Designing a small binder for a bacterial ribonuclease P protein

The target is the protein component of ribonuclease P from Brevibacterium, part of the enzyme that trims transfer RNA precursors. The site spans helices, strands and loops, and combines a hydrophobic patch with many positively charged side chains.

Target sequence: MLPARNRIRRPEDFKRIFRSGRKAGSQTLVVHADLDTAHAPRVGFIVSKAVGNAVTRNLVKRRLRAISAELIDQLRGDYVIRAHPKAAHSDYAELKDSVQTALQRIHADQRL

Starting binder, 64 residues: HLTPEEKEIKLKLEVYFRIFVLMLMYENPGLTEEEAKEIYKERFKGMSDKEELKANESEYDVFN

Modelled complex:
Amino acid sequence: MLPARNRIRRPEDFKRIFRSGRKAGSQTLVVHADLDTAHAPRVGFIVSKAVGNAVTRNLVKRRLRAISAELIDQLRGDYVIRAHPKAAHSDYAELKDSVQTALQRIHADQRL
Amino acid sequence: HLTPEEKEIKLKLEVYFRIFVLMLMYENPGLTEEEAKEIYKERFKGMSDKEELKANESEYDVFN
């Protein structure tokens, strides 16, 4: 479970993260990032109605929050996970792999 | 003078506008950002801010 202190919900934070321009993803989801923050990592979520009905969208959100909590120690800044319709047809392991792959791409240009 | 509620609505609409553009370009790889922005403007033409917010809230789960 992702604690409230690690959640992004404010419009201003979404706007700032989008303006940073850093993103990576797949047909399943896209991760946007702002890596310049001085605070603990935070994650926000965007789930399109095209993903499914309210039950399906809530399941996708719960899974992405759980994945984010599992990966929190790998995060360095603020992130937004934007789920595409394919996310509804992915199991938990596939969703987690999609998030990890996006994070690896986002973080790659900061490697030695 | 905008009330706190009106300011919050306008901030949310800025975010929804960006989300719409991002999702539309994803769904339509040949679409330019300017074309996506014009599609948004045409779809929501004539709506009040509250109507526009409600329509976007029905399309995306974002701030919850």
């Amino acid at each position: 479970m992702l604690p409230a202190r690690n959640r992004i919900r404010r419009p201003e934070d979404f706007k700032r993260i989008f303006r940073s321009g850093r993103k990576a993803g797949s047909q399943t989801l896209v991760v946007h990032a702002d890596l310049d923050t001085a605070h603990a990592p935070r994650v926000g979520f965007i789930v399109s109605k095209a993903v499914g009905n309210a039950v399906t969208r809530n399941l996708v959100k719960r899974r992405l929050r759980a994945i984010s909590a599992e990966l929190i120690d790998q995060l360095r800044g603020d992130y937004v996970i934007r789920a595409h319709p394919k996310a509804a047809h992915s199991d938990y392991a596939e969703l987690k792999d999609s998030v990890q792959t996006a994070l690896q791409r986002i973080h790659a240009d900061q490697r030695l | 003078h905008l009330t706190p509620e009106e300011k919050e609505i306008k901030l949310k609409l800025e975010v929804y506008f960006r989300i719409f553009v991002l999702m539309l370009m994803y769904e339509n790889p040949g679409l330019t950002e300017e074309e996506a922005k014009e599609i948004y403007k045409e779809r929501f033409k004539g709506m009040s801010d509250k109507e526009e917010l409600k329509a976007n809230e029905s399309e995306y789960d974002v701030f919850n």

All structures here are computed, and every effect on binding is a model's judgment of the interface rather than a measurement.

The binder's first helix lies across target P11, F14, F18 and I46 and reaches R82 and H84. Its third helix and tail follow target V47, S48 and K49. Each variant is compared with the baseline, the best design so far, beginning with the starting binder.

What does Y26H+E33D do? Predicted affinity rises. In the first helix, binder H26 rests against target Q27 and H84 as the tyrosine did, but its backbone partner changes from Q27 to S26, and it adds a hydrogen bond to H84. Position 33, in the second helix, has no lasting target contact. Histidine's compact polar ring may suit this edge, though neither swap is tested alone. This variant becomes the baseline.

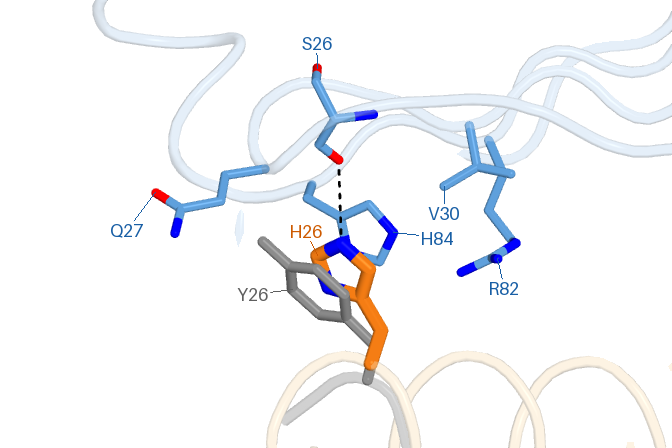
Y26H near target S26, Q27 and H84, with the old side chain gray, the new one orange and target residues blue. In every panel, a dashed line is a polar contact in that particular model; the text counts only contacts that most of the models share.

How does E8W+H26Q+D61R+F63M fare? It is far less likely to bind, by the model, which cannot place it reliably. In the baseline's tail, D61 forms salt bridges with target K49, R57 and K61, so arginine there would face its own charge. The swaps also replace E8 and F63, both touching target P11, and the new histidine, so the cause remains uncertain.

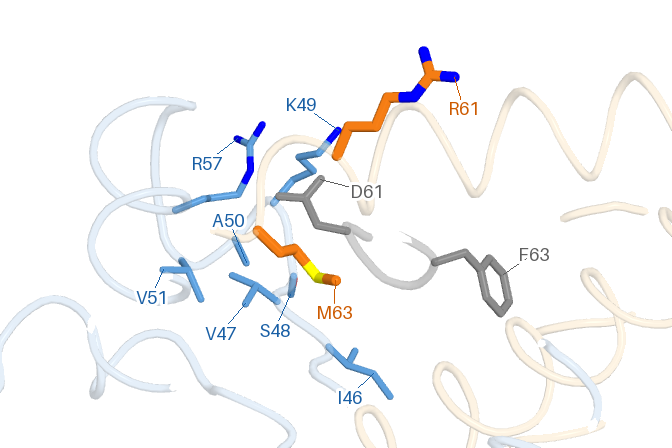
D61R and F63M laid onto the earlier design's pose, near target I46, V47, K49 and R57.

What happens with R18P+D61S? Predicted affinity falls sharply, and no dependable pose emerges. Binder R18 lies against target F18 from within the first helix, where proline would interrupt backbone hydrogen bonding. Serine at 61 cannot form the aspartate's salt bridges. Either could be costly.

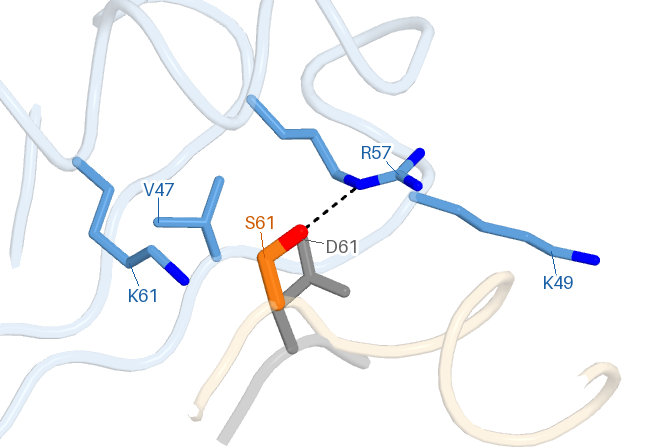
D61S with target V47, K49, R57 and K61.

Where does E14M+R18I+L22E+D61T lead? The modelled interface deteriorates greatly. Binder M14 and I18 both touch target K15, but the salt bridge from E14 is gone. E22 gives up leucine's contacts with target F18 and H32. T61 keeps the backbone bond to target V47 and hydrogen-bonds to R57, without any charge pairing. Binder E59 gains a salt bridge to target K49, apparently too little to compensate.

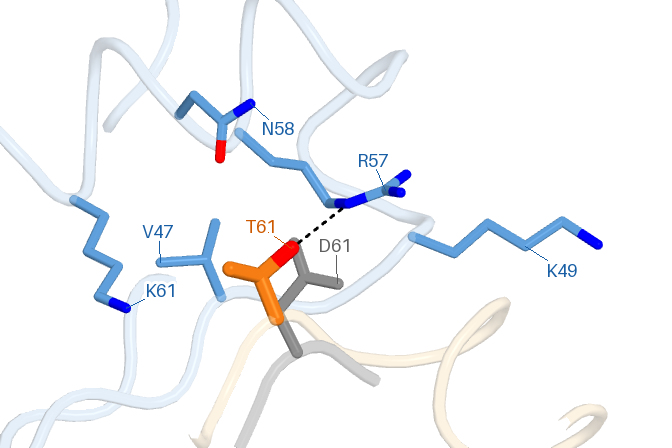
D61T with target V47, R57 and K61.

What about R18M+E59A+Y60F+F63Y? Predicted affinity falls. Binder A59 still bonds backbone to backbone with target K49, F60 still meets S48, and Y63 still covers P11 and F14. M18 even touches target K15 as well as F18. The contacts do not explain the decline.

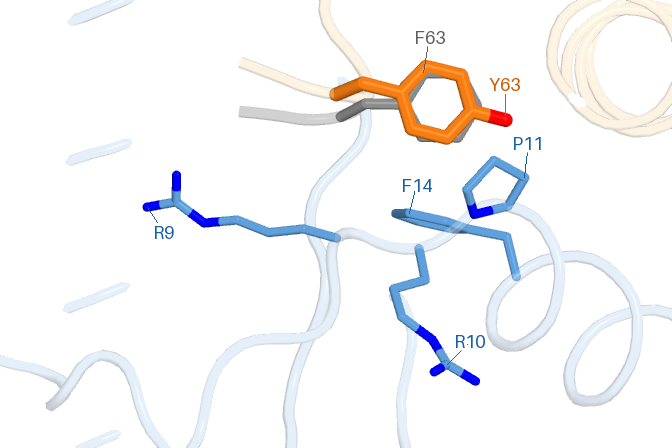
F63Y with target R9, P11 and F14.

How does the model judge M23L+S58D? This variant is much less likely to bind. In the first helix, L23 retains methionine's contact with target R82 but loses H84, and binder H26 loses its bond to the backbone of target S26. In the third helix, D58 keeps the backbone bond to target K49. The shorter, branched leucine may fit poorly, though these are modest changes for so large a drop.

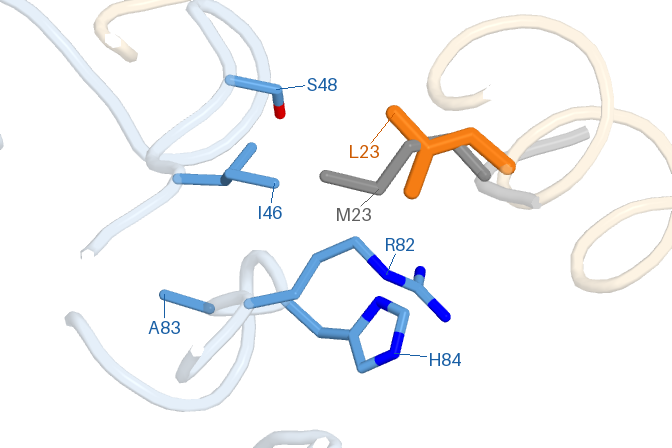
M23L with target R82 and H84.

What follows from L11W+R18I+D61Y+F63S? Predicted affinity drops steeply, with no trustworthy placement. Tryptophan adds bulk where binder L11 touches target E12, and isoleucine replaces the arginine on target F18. The tail loses both its charge at 61 and the ring covering target P11 and F14. The damage cannot be divided among them.

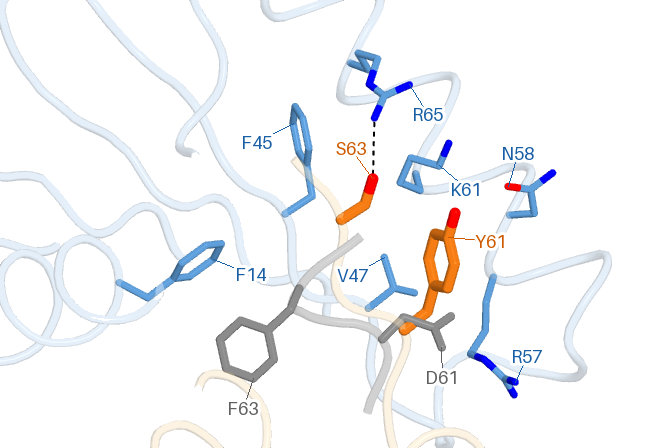
D61Y and F63S with target F14, V47, R57 and K61.

What is the effect of K12Q+E14D+R18P+L22K? The modelled interface deteriorates badly. Binder Q12 still touches target P11, and D14 still pairs with K15. But P18 only grazes target F18, while K22 leaves that ring and brings a positive charge close to target K23. Uncovering F18, adding repulsion and straining the helix with proline are all plausible costs.

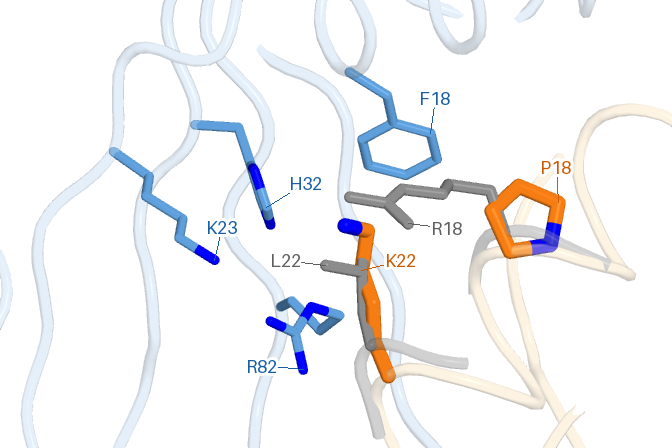
L22K and R18P with target F18, K23, H32 and R82.

How does L11A+D61M compare? It is less likely to bind, by the model. Binder A11 touches target P11 in place of E12. M61 preserves the backbone bond to target V47 and lies along R57, N58 and K61, while binder N64 gains a hydrogen bond to K61. Such packing may partly offset the aspartate's lost salt bridges, but the pair of swaps still falls short.

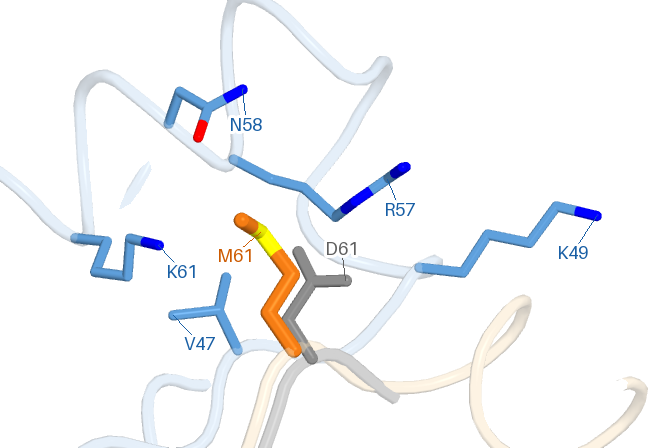
D61M with target V47, R57, N58 and K61.

What comes of D61Q+F63Y? Predicted affinity falls a long way. Binder Q61 holds the backbone of target V47, touches R57 and hydrogen-bonds to N58, but has no salt bridges. Y63 keeps target P11 and F14 and adds R9. A neutral amide seems a poor substitute for a negative charge, although F63Y appeared in another weakened variant and may contribute.

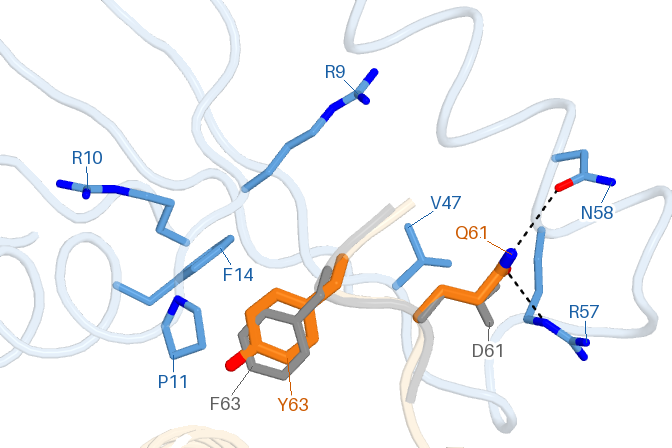
D61Q and F63Y with target R9, P11, F14, R57 and N58.

And K12R+V62H? The variant is far less likely to bind, and the model finds no convincing pose. Arginine preserves the charge of binder K12, beside target P11. Histidine is the more drastic change, putting a larger, polar ring where the tail's V62 nestles against target F14 and I46. That makes it the likelier cause, though it is not isolated.

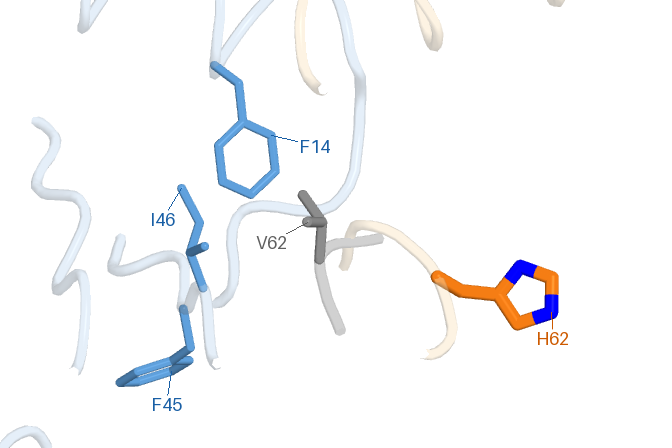
V62H laid onto the earlier design's pose, near target F14, F45 and I46.

What does K12W+V15F bring? Predicted affinity plunges, and the binder's position becomes uncertain. Both swaps put large rings on the first helix, where K12 touches target P11 and V15 fits among P11, F14 and K15. There may be too little room for them.

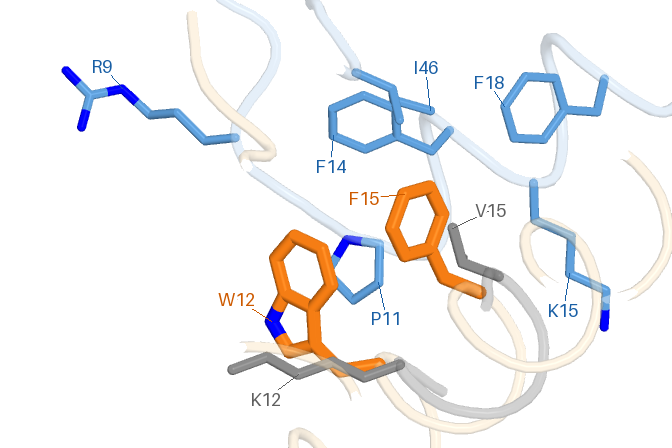
V15F and K12W with target P11, F14 and K15.

How about R18W+I19T+H26Q+Y60F? The modelled interface deteriorates severely. Binder W18 and F60 keep their contacts with target F18 and S48, respectively. T19, smaller and more polar than isoleucine, retains target I46 but loses F18. Q26 still touches target H84 but forms none of histidine's hydrogen bonds. Thinner hydrophobic packing and a looser edge could both matter.

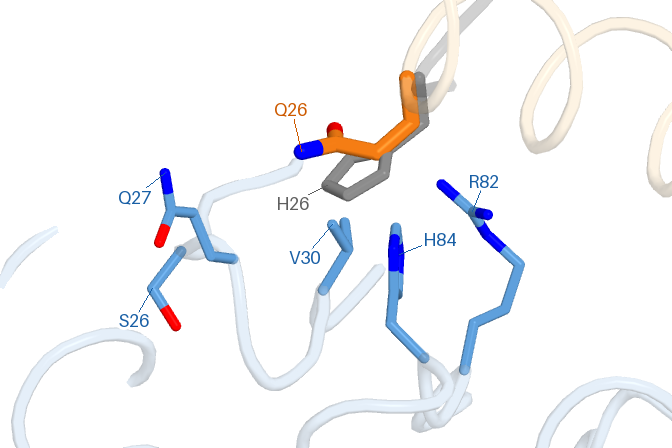
H26Q with target S26, Q27 and H84.

What does the model make of V15W+F63E? It judges binding much less likely and offers no reliable pose. Binder V15 and F63 both meet target P11 and F14. Tryptophan probably crowds that spot, while glutamate puts a charge against a nonpolar surface. Even on a positively charged target, an acid presumably needs a partner within reach.

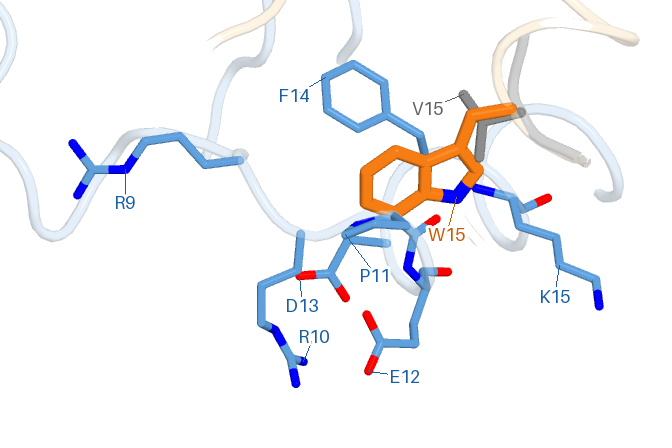
V15W laid onto the earlier design's pose, near target P11, F14 and K15.

What happens when the tail ends in F63Q+N64Q? Predicted affinity falls heavily. The binder shifts, and Q63 leaves target P11 and F14, merely brushing R7 and R9. Q64 hydrogen-bonds to target R9, and binder E27 gains a salt bridge with R82, but binder E14 loses its pairing with K15. The phenylalanine ring may be what keeps this end seated.

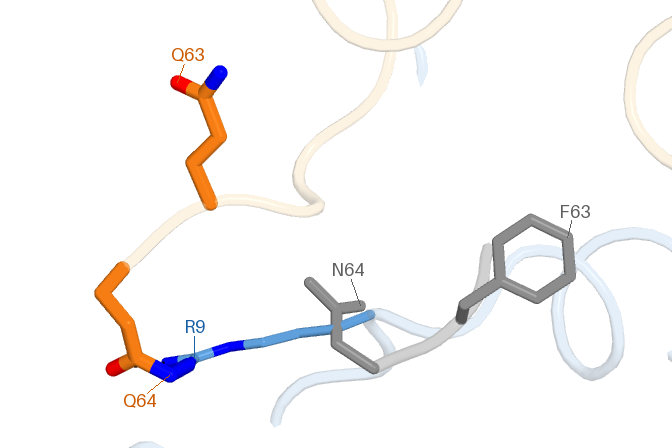
F63Q and N64Q near target R9, with the old binder laid onto the new pose.

How does K12Y+D61R turn out? By the model, it is far less likely to bind. Binder Y12 touches target P11 as lysine did. R61 keeps the backbone bond to target V47 and hydrogen-bonds to N58, but the salt bridges give way to a positive charge beside target R57. Attraction turning into repulsion is the natural reading, though the tyrosine may share the cost.

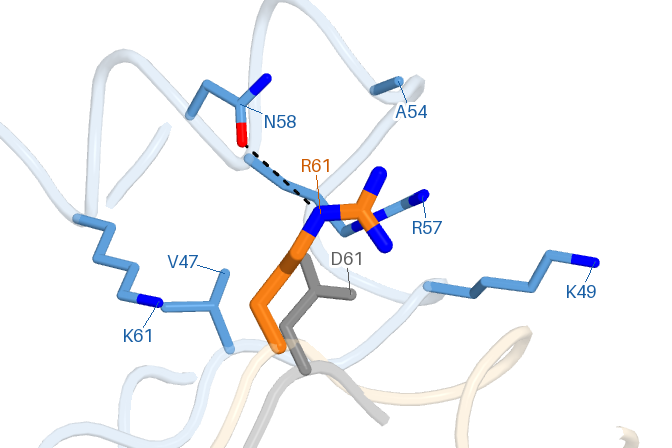
D61R with target V47, R57, N58 and K61.

What does F17L+M23D+E38A+S58D do? The modelled interface improves. Binder D23 forms a salt bridge with target R82, where methionine only leaned on R82 and H84, and binder L22 now touches R82 too. D58 keeps the backbone bond to target K49, while positions 17 and 38 have no persistent target contact. Binder H26 loses its bond to target S26, so that bond looks dispensable. Since S58D also appeared in the much weaker M23L variant, the new charge pair is the likeliest source of the gain, though the other swaps may help. This variant becomes the baseline.

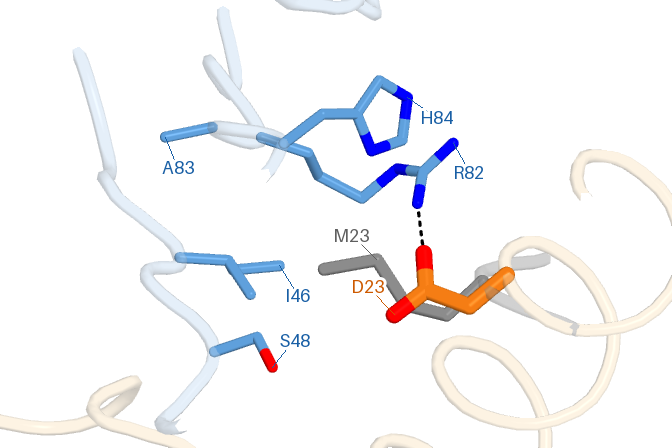
M23D with target R82 and H84.

Against this baseline, how does E14S+H26Y+K37E+N64Q fare? Predicted affinity is essentially unchanged. Binder S14 gives up the salt bridge to target K15, and Y26 rests on H84 as histidine does. Q64 trades a backbone bond with target R7 for a hydrogen bond to K61, binder D58 loses its bond to target K49, and position 37 stays out of contact. These positions appear forgiving, unless gains and losses cancel. The baseline stays.

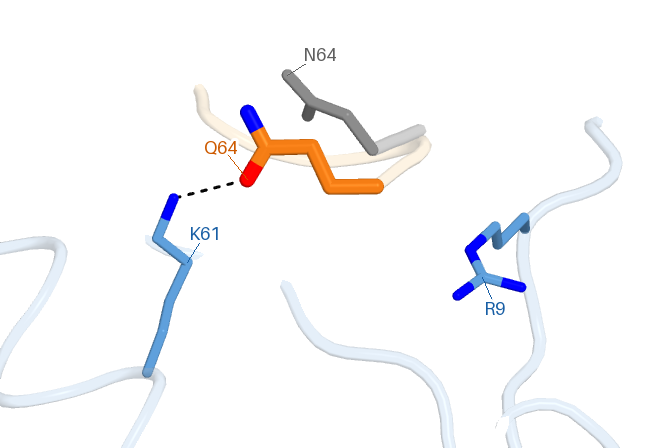
N64Q with target R9 and K61.

What results from K12N+L22F+D58S+Y60E? Predicted affinity falls steeply, and the model settles on no credible pose. Phenylalanine may be too bulky where binder L22 meets target F18 and R82. Glutamate removes the ring lying on target S48, and asparagine shortens the side chain beside P11. Serine at 58 restores a residue that earlier baselines carried, making it a less obvious cause.

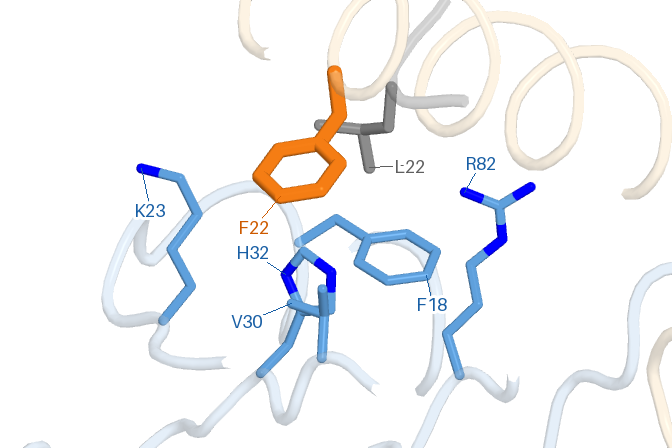
L22F with target F18, K23, H32 and R82.

The best design overall differs from the start by F17L+M23D+Y26H+E33D+E38A+S58D. It is more likely to bind, by the model, and its interface is predicted with confidence.

Final binder: HLTPEEKEIKLKLEVYLRIFVLDLMHENPGLTDEEAKAIYKERFKGMSDKEELKANEDEYDVFN

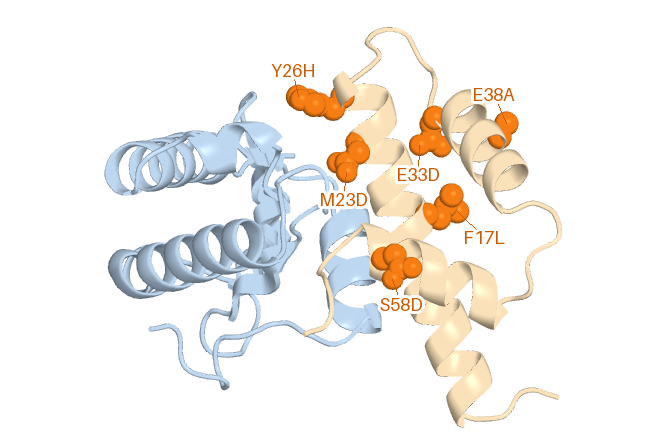
The whole final complex, with the target pale blue, the binder pale orange and side chains that differ from the start as orange spheres.

What does this target want from a binder? Because swaps always came in groups, the preferences are inferred. The predictions favor a closely fitted hydrophobic core, with binder V15 and F63 on target P11 and F14, I19 and L22 on F18, and V62 on F14 and I46. They also favor acids placed directly against positive charges: binder D61 by target R57 and K61, and D23 by R82. Every variant replacing D61 has lower predicted affinity, even when its backbone bond to target V47 survives.

Around that core, the favored design keeps R18 on target F18, Y60 on S48 and the tail's backbone bonded along the target. Histidine or tyrosine appears acceptable at binder position 26, and positions 14 and 64 seem to allow some freedom. The predictions argue against proline within the first helix, large rings at 15, 22 or 62, polar or charged replacements in the core, and positive side chains facing target R57 or K23.